# A minibinder along the strand edge of an acyl-CoA thioesterase

The target was an acyl-CoA thioesterase, and the starting design was a minibinder of 63 residues. Every structure and every conclusion about binding here comes from computational prediction, with nothing measured.

Target sequence: MSATYRVEHVVTFAETNLVGNVYFAEYAKWQGICREQFLFDFAPATVESVSSGQLALVTLDCALKFHAEAFAGDVITIEMSLQATSRNRISMTFRYRRDDEVIATGSQSVACLRRTHAGLVPVPIPDDLTAALHTHR

Starting design: SSSAEGVWARFTFDVETGKLTYRGKVKNKDQAKQFFDLAYSWAPEEQKESVKKDYEKVLKKMQ

This is the structural model for those sequences.
């Protein structure tokens, strides 16, 4: 079972270089924003656990692949698909669209961990987040 | 516009050490700098000088 989440982003001049195209780093920032917005929308107990320090969502990898450039004023639709890949890991894939054109793709994986006196230990994906992954479209 | 086709990067984080590894394909120094800036920002403090030295080597090979 996978979940799909969409965010529309209007590219600003602050996100572009002197040539006018978007800095590649902005695509990675957008991944983090999409991930956090999904949590705020659908996984409030998970957000509370992160805020209290009981849960850490630790990024294991992040990837970007480009096909075309984006420019200030472009409306980018970011489509995020999420799925649990283990009891404590979530994989996300991203499609960055301008109109019908996929101009970039990306991915990241995160692990659910808890801080203890002995370090970070694996913990299960929280129940509200697991439910959100099964029911969200 | 410049060609972005085929440009990619992947960053992997070792949970036990916190160390960053990254690989990618870039077509020019601008793109190399953008990927370096990300790697430098994400690397733990004790790794940042090593990331900078690796980037300097990449730039020399591109000269």

The binder laid its first strand alongside a target strand. Backbone hydrogen bonds joined binder Val7, Ala9, Phe11 and Phe13 to target Phe66, Leu64, Cys62 and Leu60, respectively. In the binder's N-terminal loop, Ala4 rested against target Ala68 and Glu69, and Glu5 hydrogen-bonded to target His67.

The binder's first helix supplied a second surface. Its Gln31 and Phe35 met target Phe24, Gln34 met Tyr23, Leu38 covered Ala25 and Ala28, and Trp42 reached Ala28 and Cys62. Each candidate was built on the current lead, initially this design, and compared with it.

## The paired strand and the neighboring helix

The first candidate carried Ala9Leu in the binder's strand, and it ranked lower. Leucine kept alanine's backbone hydrogen bond to target Leu64 but gained no steady side-chain contact. In this setting the extra bulk apparently brought no benefit, although the contacts did not show why it was a drawback.

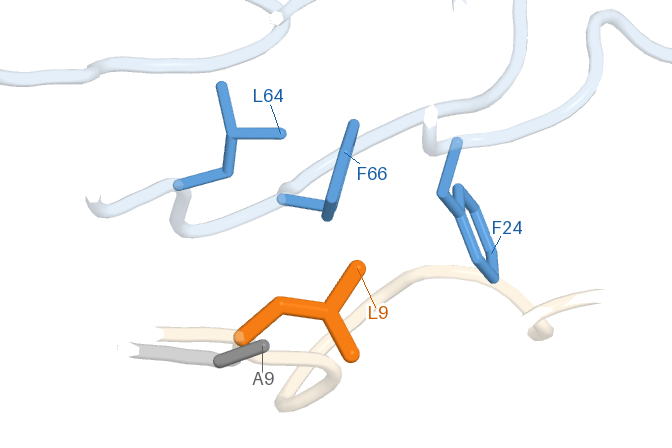
Ala9Leu near target Phe24, Leu64 and Phe66, with the old side chain gray, the new one orange and target residues blue. The close-ups each come from a single predicted structure, whose polar contacts are dashed; a bond that most other predictions lack is treated as absent in the text.

With Ser1Leu, Phe35His and Leu38Lys together, the modelled interface deteriorated sharply, and the binder could no longer be placed reliably. Ser1 had made no lasting contact, but Phe35 had lain against target Phe24, and Leu38 against Ala25 and Ala28. A polar ring and a charged side chain would be poor partners for that nonpolar patch, though no single substitution could be blamed.

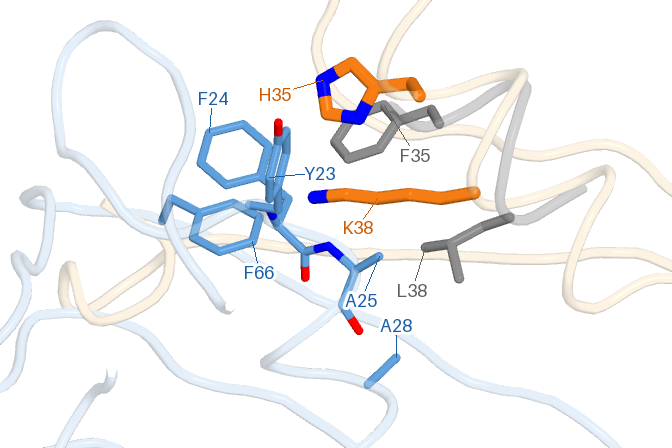
Phe35His and Leu38Lys, laid onto the earlier pose, near target Phe24, Ala25 and Ala28.

The combination of Ser2Asn, Phe11His and Phe35Leu came out far behind in the prediction. Its position on the target was uncertain. Previously, Ser2 had only grazed target Glu69, Phe11 had paired through its backbone with Cys62, and Phe35 had touched Phe24. Two phenylalanines had gone at once, so this candidate could not distinguish trouble in the strand from trouble in the helix.

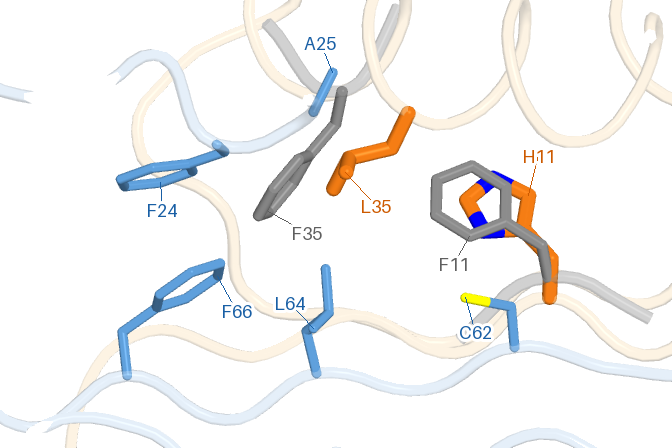
Phe11His and Phe35Leu with target Phe24, Cys62 and Leu64.

## The N-terminal loop and the strand it enters

Ala4Ile, in the binder's opening loop, ranked lower than the current lead. Alanine had touched target Ala68 and Glu69, and isoleucine kept those neighbors while reaching Phe24, Phe66 and His67. A branched hydrocarbon would seem well suited to those aromatic rings, so the contacts left the setback unexplained.

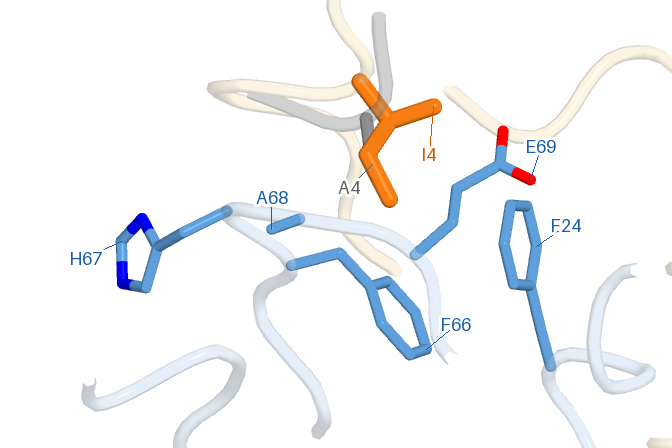
Ala4Ile among target Phe24, Phe66, His67, Ala68 and Glu69.

A candidate combining Ser2Thr, Phe13His and Gln34Arg fell far behind, with no dependable docking arrangement. Ser2 had been marginal, whereas Phe13 had both hydrogen-bonded to the backbone of target Leu60 and leaned against that residue, and Gln34 had met Tyr23. Histidine may have been too polar for the leucine, or arginine too long beside the tyrosine, but the effects could not be separated.

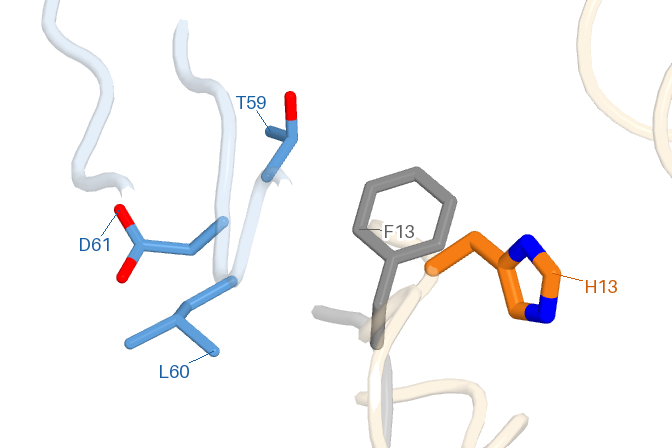
Phe13His, laid onto the earlier pose, beside target Thr59, Leu60 and Asp61.

Phe11His was then tried alone, and the modelled interface deteriorated severely. The binder again lacked a trustworthy placement, so this substitution could have sufficed to spoil the earlier candidate that contained it. Phe11's only steady link to the target had been its backbone hydrogen bond with Cys62, which histidine could also make in principle. Perhaps the side chain occupied a nonpolar environment that supported the strand, where histidine's ring nitrogens would lack partners.

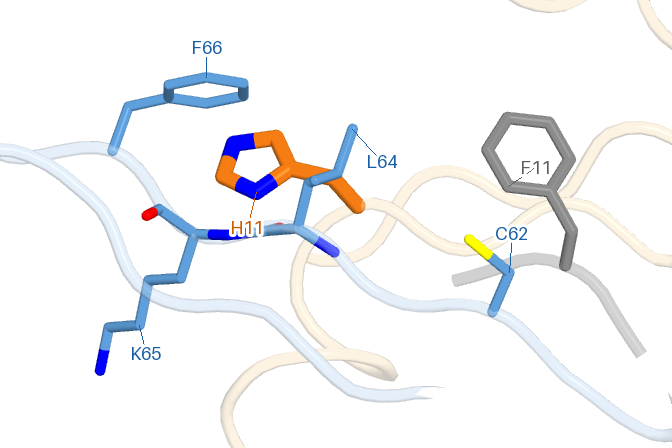
Phe11His, laid onto the earlier pose, near target Cys62, Leu64 and Phe66.

Gly6Tyr, Val7Gln and Phe35Tyr together ranked much lower. The prediction offered no convincing complex. Gly6 had brushed target Phe66, Val7 had paired with that residue while nestling against it and Phe24, and Phe35 had also met Phe24. Crowding at the glycine, or polar groups beside the target's phenylalanines, could each have contributed.

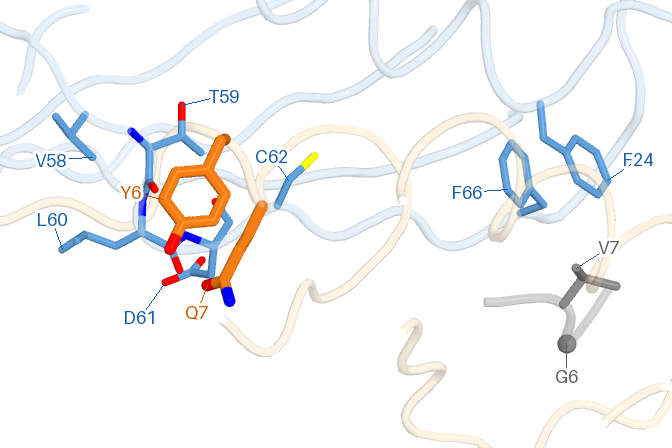
Val7Gln and Gly6Tyr, laid onto the earlier pose, with target residues including Phe24, Cys62 and Phe66.

With Phe11Leu, the modelled interface improved, and this candidate became the current lead. The backbone hydrogen bond to target Cys62 persisted, and the residue gained no new partner. Taken with the histidine result, this suggested that the position needed nonpolar character without requiring a ring. Leucine may have fitted the available space better, although the contacts could not establish that.

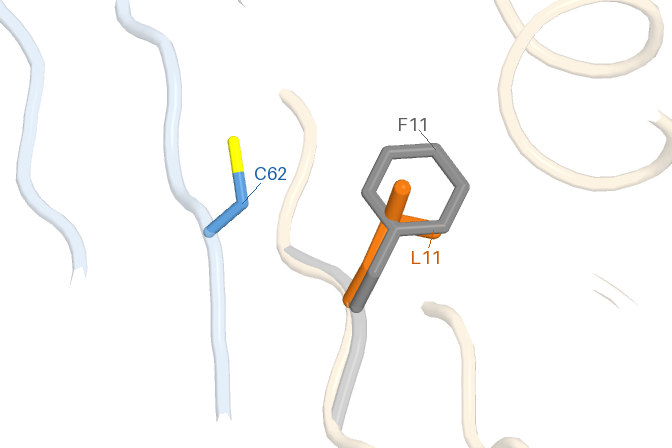
Phe11Leu beside target Cys62.

Adding Ala4Ile, Glu5Ala and Ala9Leu to that design put it ahead in the prediction, and all three substitutions were carried forward. Ile4 touched target Phe66 as well as Ala68 and Glu69. Ala5 stayed against His67 but gave up glutamate's hydrogen bond. Leu9 kept its backbone pairing with Leu64 and now also nestled against Leu64 and Phe24, while binder Phe35 lost its contact with Phe24.

Ala4Ile and Ala9Leu had each ranked lower alone in the starting design. Here they may have formed a shared nonpolar surface against the target's phenylalanines, but Leu11 and Ala5 were also present, so the gain belonged to the combination in its new background.

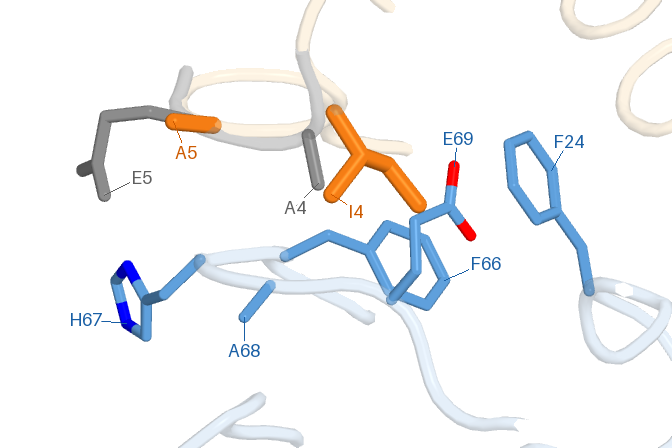
Ala4Ile and Glu5Ala with target Phe24, Phe66, His67, Ala68 and Glu69.

## The helix at target Phe24 and the strand at target Leu60

Gln31Asn, which shortened a side chain in the binder's helix by one carbon, ranked far lower. Asparagine still touched target Phe24 and added a hydrogen bond to its backbone. Meanwhile, binder Gln34 lost both its own hydrogen bond to that backbone and its contact against Phe24. Binder Ile4 and Val26 gained contact with Phe24, and Val15 with Leu60. The shorter amide may have displaced Gln34 as the backbone's partner and shifted the binder unfavorably.

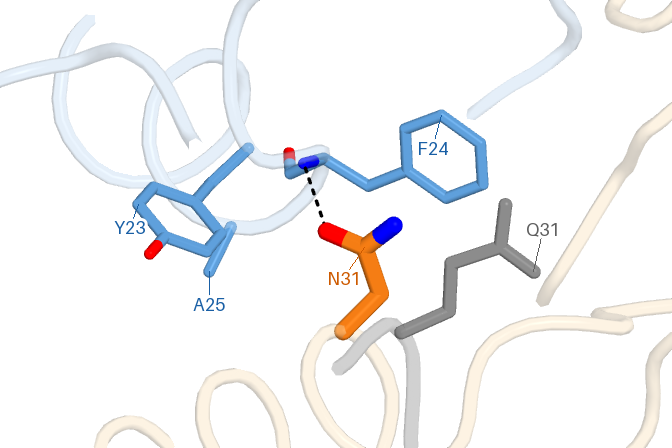
Gln31Asn near target Tyr23, Phe24 and Ala25, with the old binder laid onto the new pose.

The binder substitutions Phe13Tyr, Lys19Arg and Val58Glu left the ranking essentially unchanged, so the current lead stayed. Tyr13 preserved the backbone pairing and side-chain contact with target Leu60 and extended to the target's own Val58. Binder positions 19, in the second strand, and 58, in the second helix, had no steady hold on the target before or after.

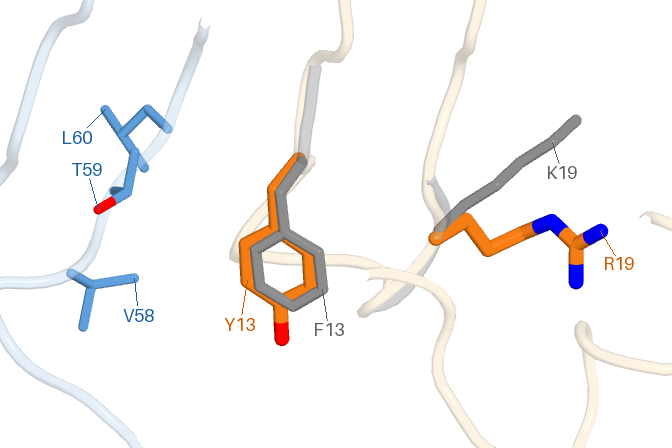
Phe13Tyr and Lys19Arg, shown with target Val58, Thr59 and Leu60.

Gln34Glu came out about level with the current lead. Like glutamine, glutamate lay against target Tyr23 and Phe24 and hydrogen-bonded to the Phe24 backbone, and it added a hydrogen bond to Asn17. The two side chains have similar reach, which probably preserved the fit. The cost of partly burying a charge may have offset the extra bond.

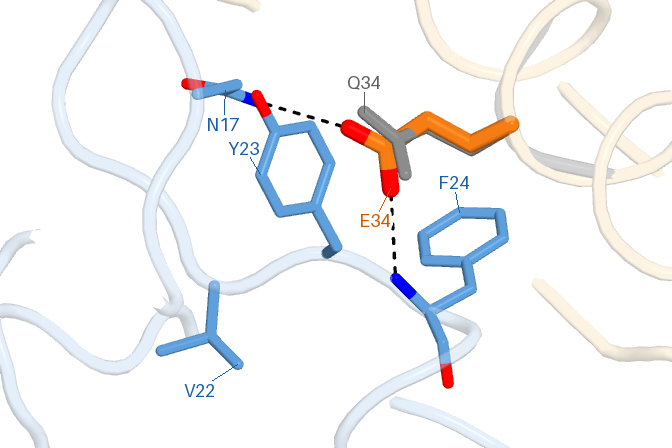
Gln34Glu with target Asn17, Tyr23 and Phe24.

Nor did the modelled interface change appreciably with Phe13Tyr, Lys29Pro and Gln34Glu. Tyr13 again touched target Val58 and Leu60, and Glu34 retained glutamine's contacts, this time without the bond to Asn17. Position 29 stayed clear of the target. It lay near the start of the binder's helix, where proline is often tolerated.

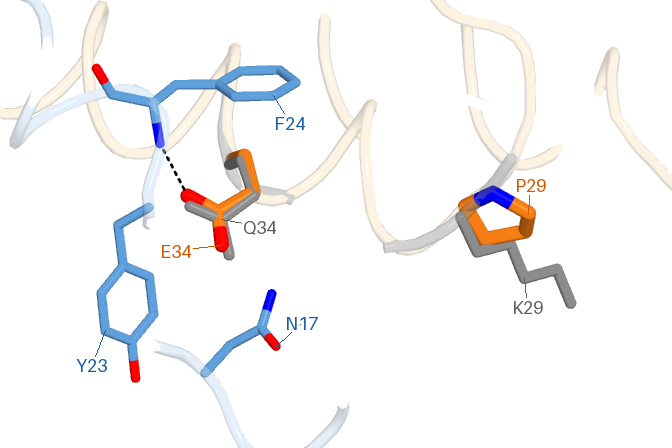
Gln34Glu and Lys29Pro, shown with target Asn17, Tyr23 and Phe24.

On its own, Phe13Tyr ranked about the same as the current lead. The ring still lay against target Leu60, the backbone pairing held, and the added reach to target Val58 brought no evident advantage. The shared aromatic ring appeared to provide what this site needed.

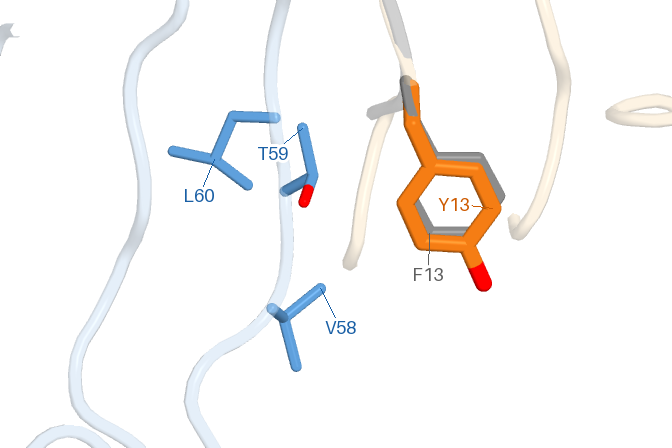
Phe13Tyr beside target Val58, Thr59 and Leu60.

Phe13Tyr, Thr21Ser and Gln34Glu together also drew level. Tyr13 kept its interactions with target Leu60 but did not reach target Val58, and Glu34 held Tyr23 and Phe24 without engaging Asn17. Those extra contacts thus came and went with little consequence. Neither threonine nor serine at position 21, in the binder's second strand, engaged the target steadily.

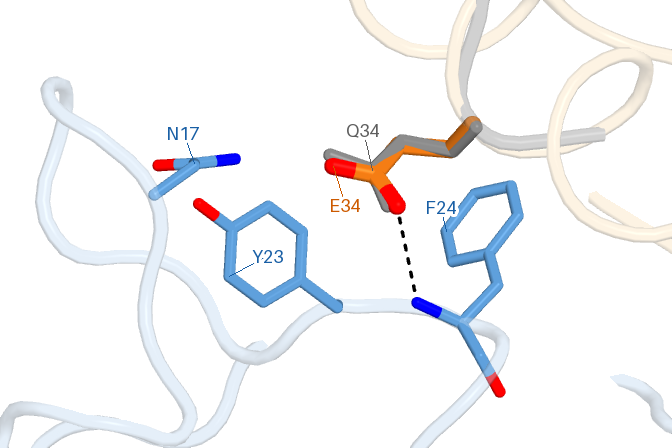
Gln34Glu near target Asn17, Tyr23 and Phe24.

Ala5Glu, Glu16Asp and Gln34Glu produced no clear change in rank. The restored Glu5 regained its hydrogen bond to target His67, Glu34 added the Asn17 bond to glutamine's contacts, and loop position 16 remained out of steady contact. This suggested that alanine at position 5 was not essential to the current lead's advantage, although the accompanying substitutions prevented a clean test.

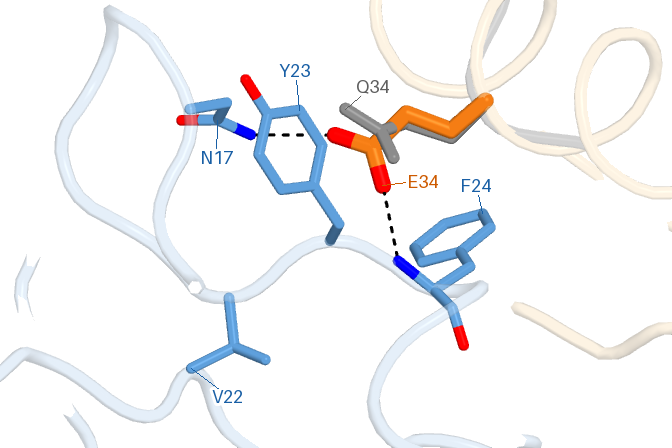
Gln34Glu alongside target Asn17, Val22, Tyr23 and Phe24.

## The resulting complex

The best design overall carried Ala4Ile, Glu5Ala, Ala9Leu and Phe11Leu. It ranked higher than the start, and its interface was predicted with confidence.

Final design: SSSIAGVWLRLTFDVETGKLTYRGKVKNKDQAKQFFDLAYSWAPEEQKESVKKDYEKVLKKMQ

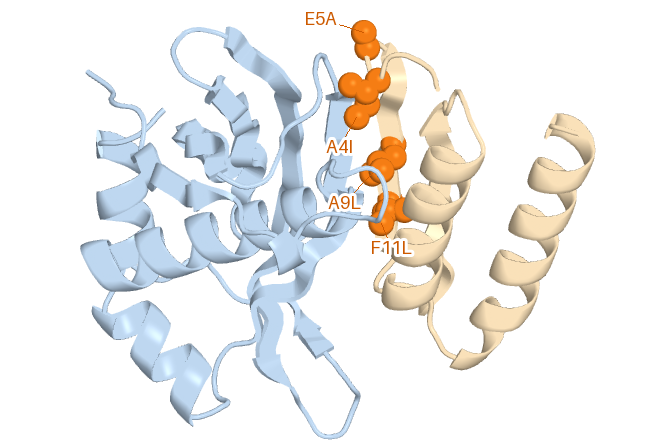
The whole final complex, with the target pale blue, the binder pale orange and side chains that differ from the start as orange spheres.

## What this target wants from a binder

The predictions favor a strand paired with the target's edge from Leu60 to Phe66, through the backbones of binder residues 6, 7, 9, 11 and 13. In the best model, binder Trp8 also lay against target Lys65, and Arg10 formed a salt bridge with Asp61, though neither was varied. Position 11 did best with leucine, and position 13 accepted phenylalanine or tyrosine.

Around target Phe24, Leu64 and Phe66, the models favor the nonpolar group of binder Ile4, Val7 and Leu9, with the enlargements at 4 and 9 succeeding only in combination and alongside Leu11. On the helix, they favor glutamine at 31 and glutamine or glutamate at 34, reaching the backbone of target Phe24. Binder Leu38 and Trp42 provided further nonpolar cover over target Ala25 and Cys62.

The clearest things to avoid are histidine at binder position 11 and asparagine at 31. More polar replacements at 7, 35 and 38, histidine at 13 and arginine at 34 deserve caution, although they fared poorly only in groups. Throughout, an added contact was a weak guide to predicted binding unless the surrounding fit supported it.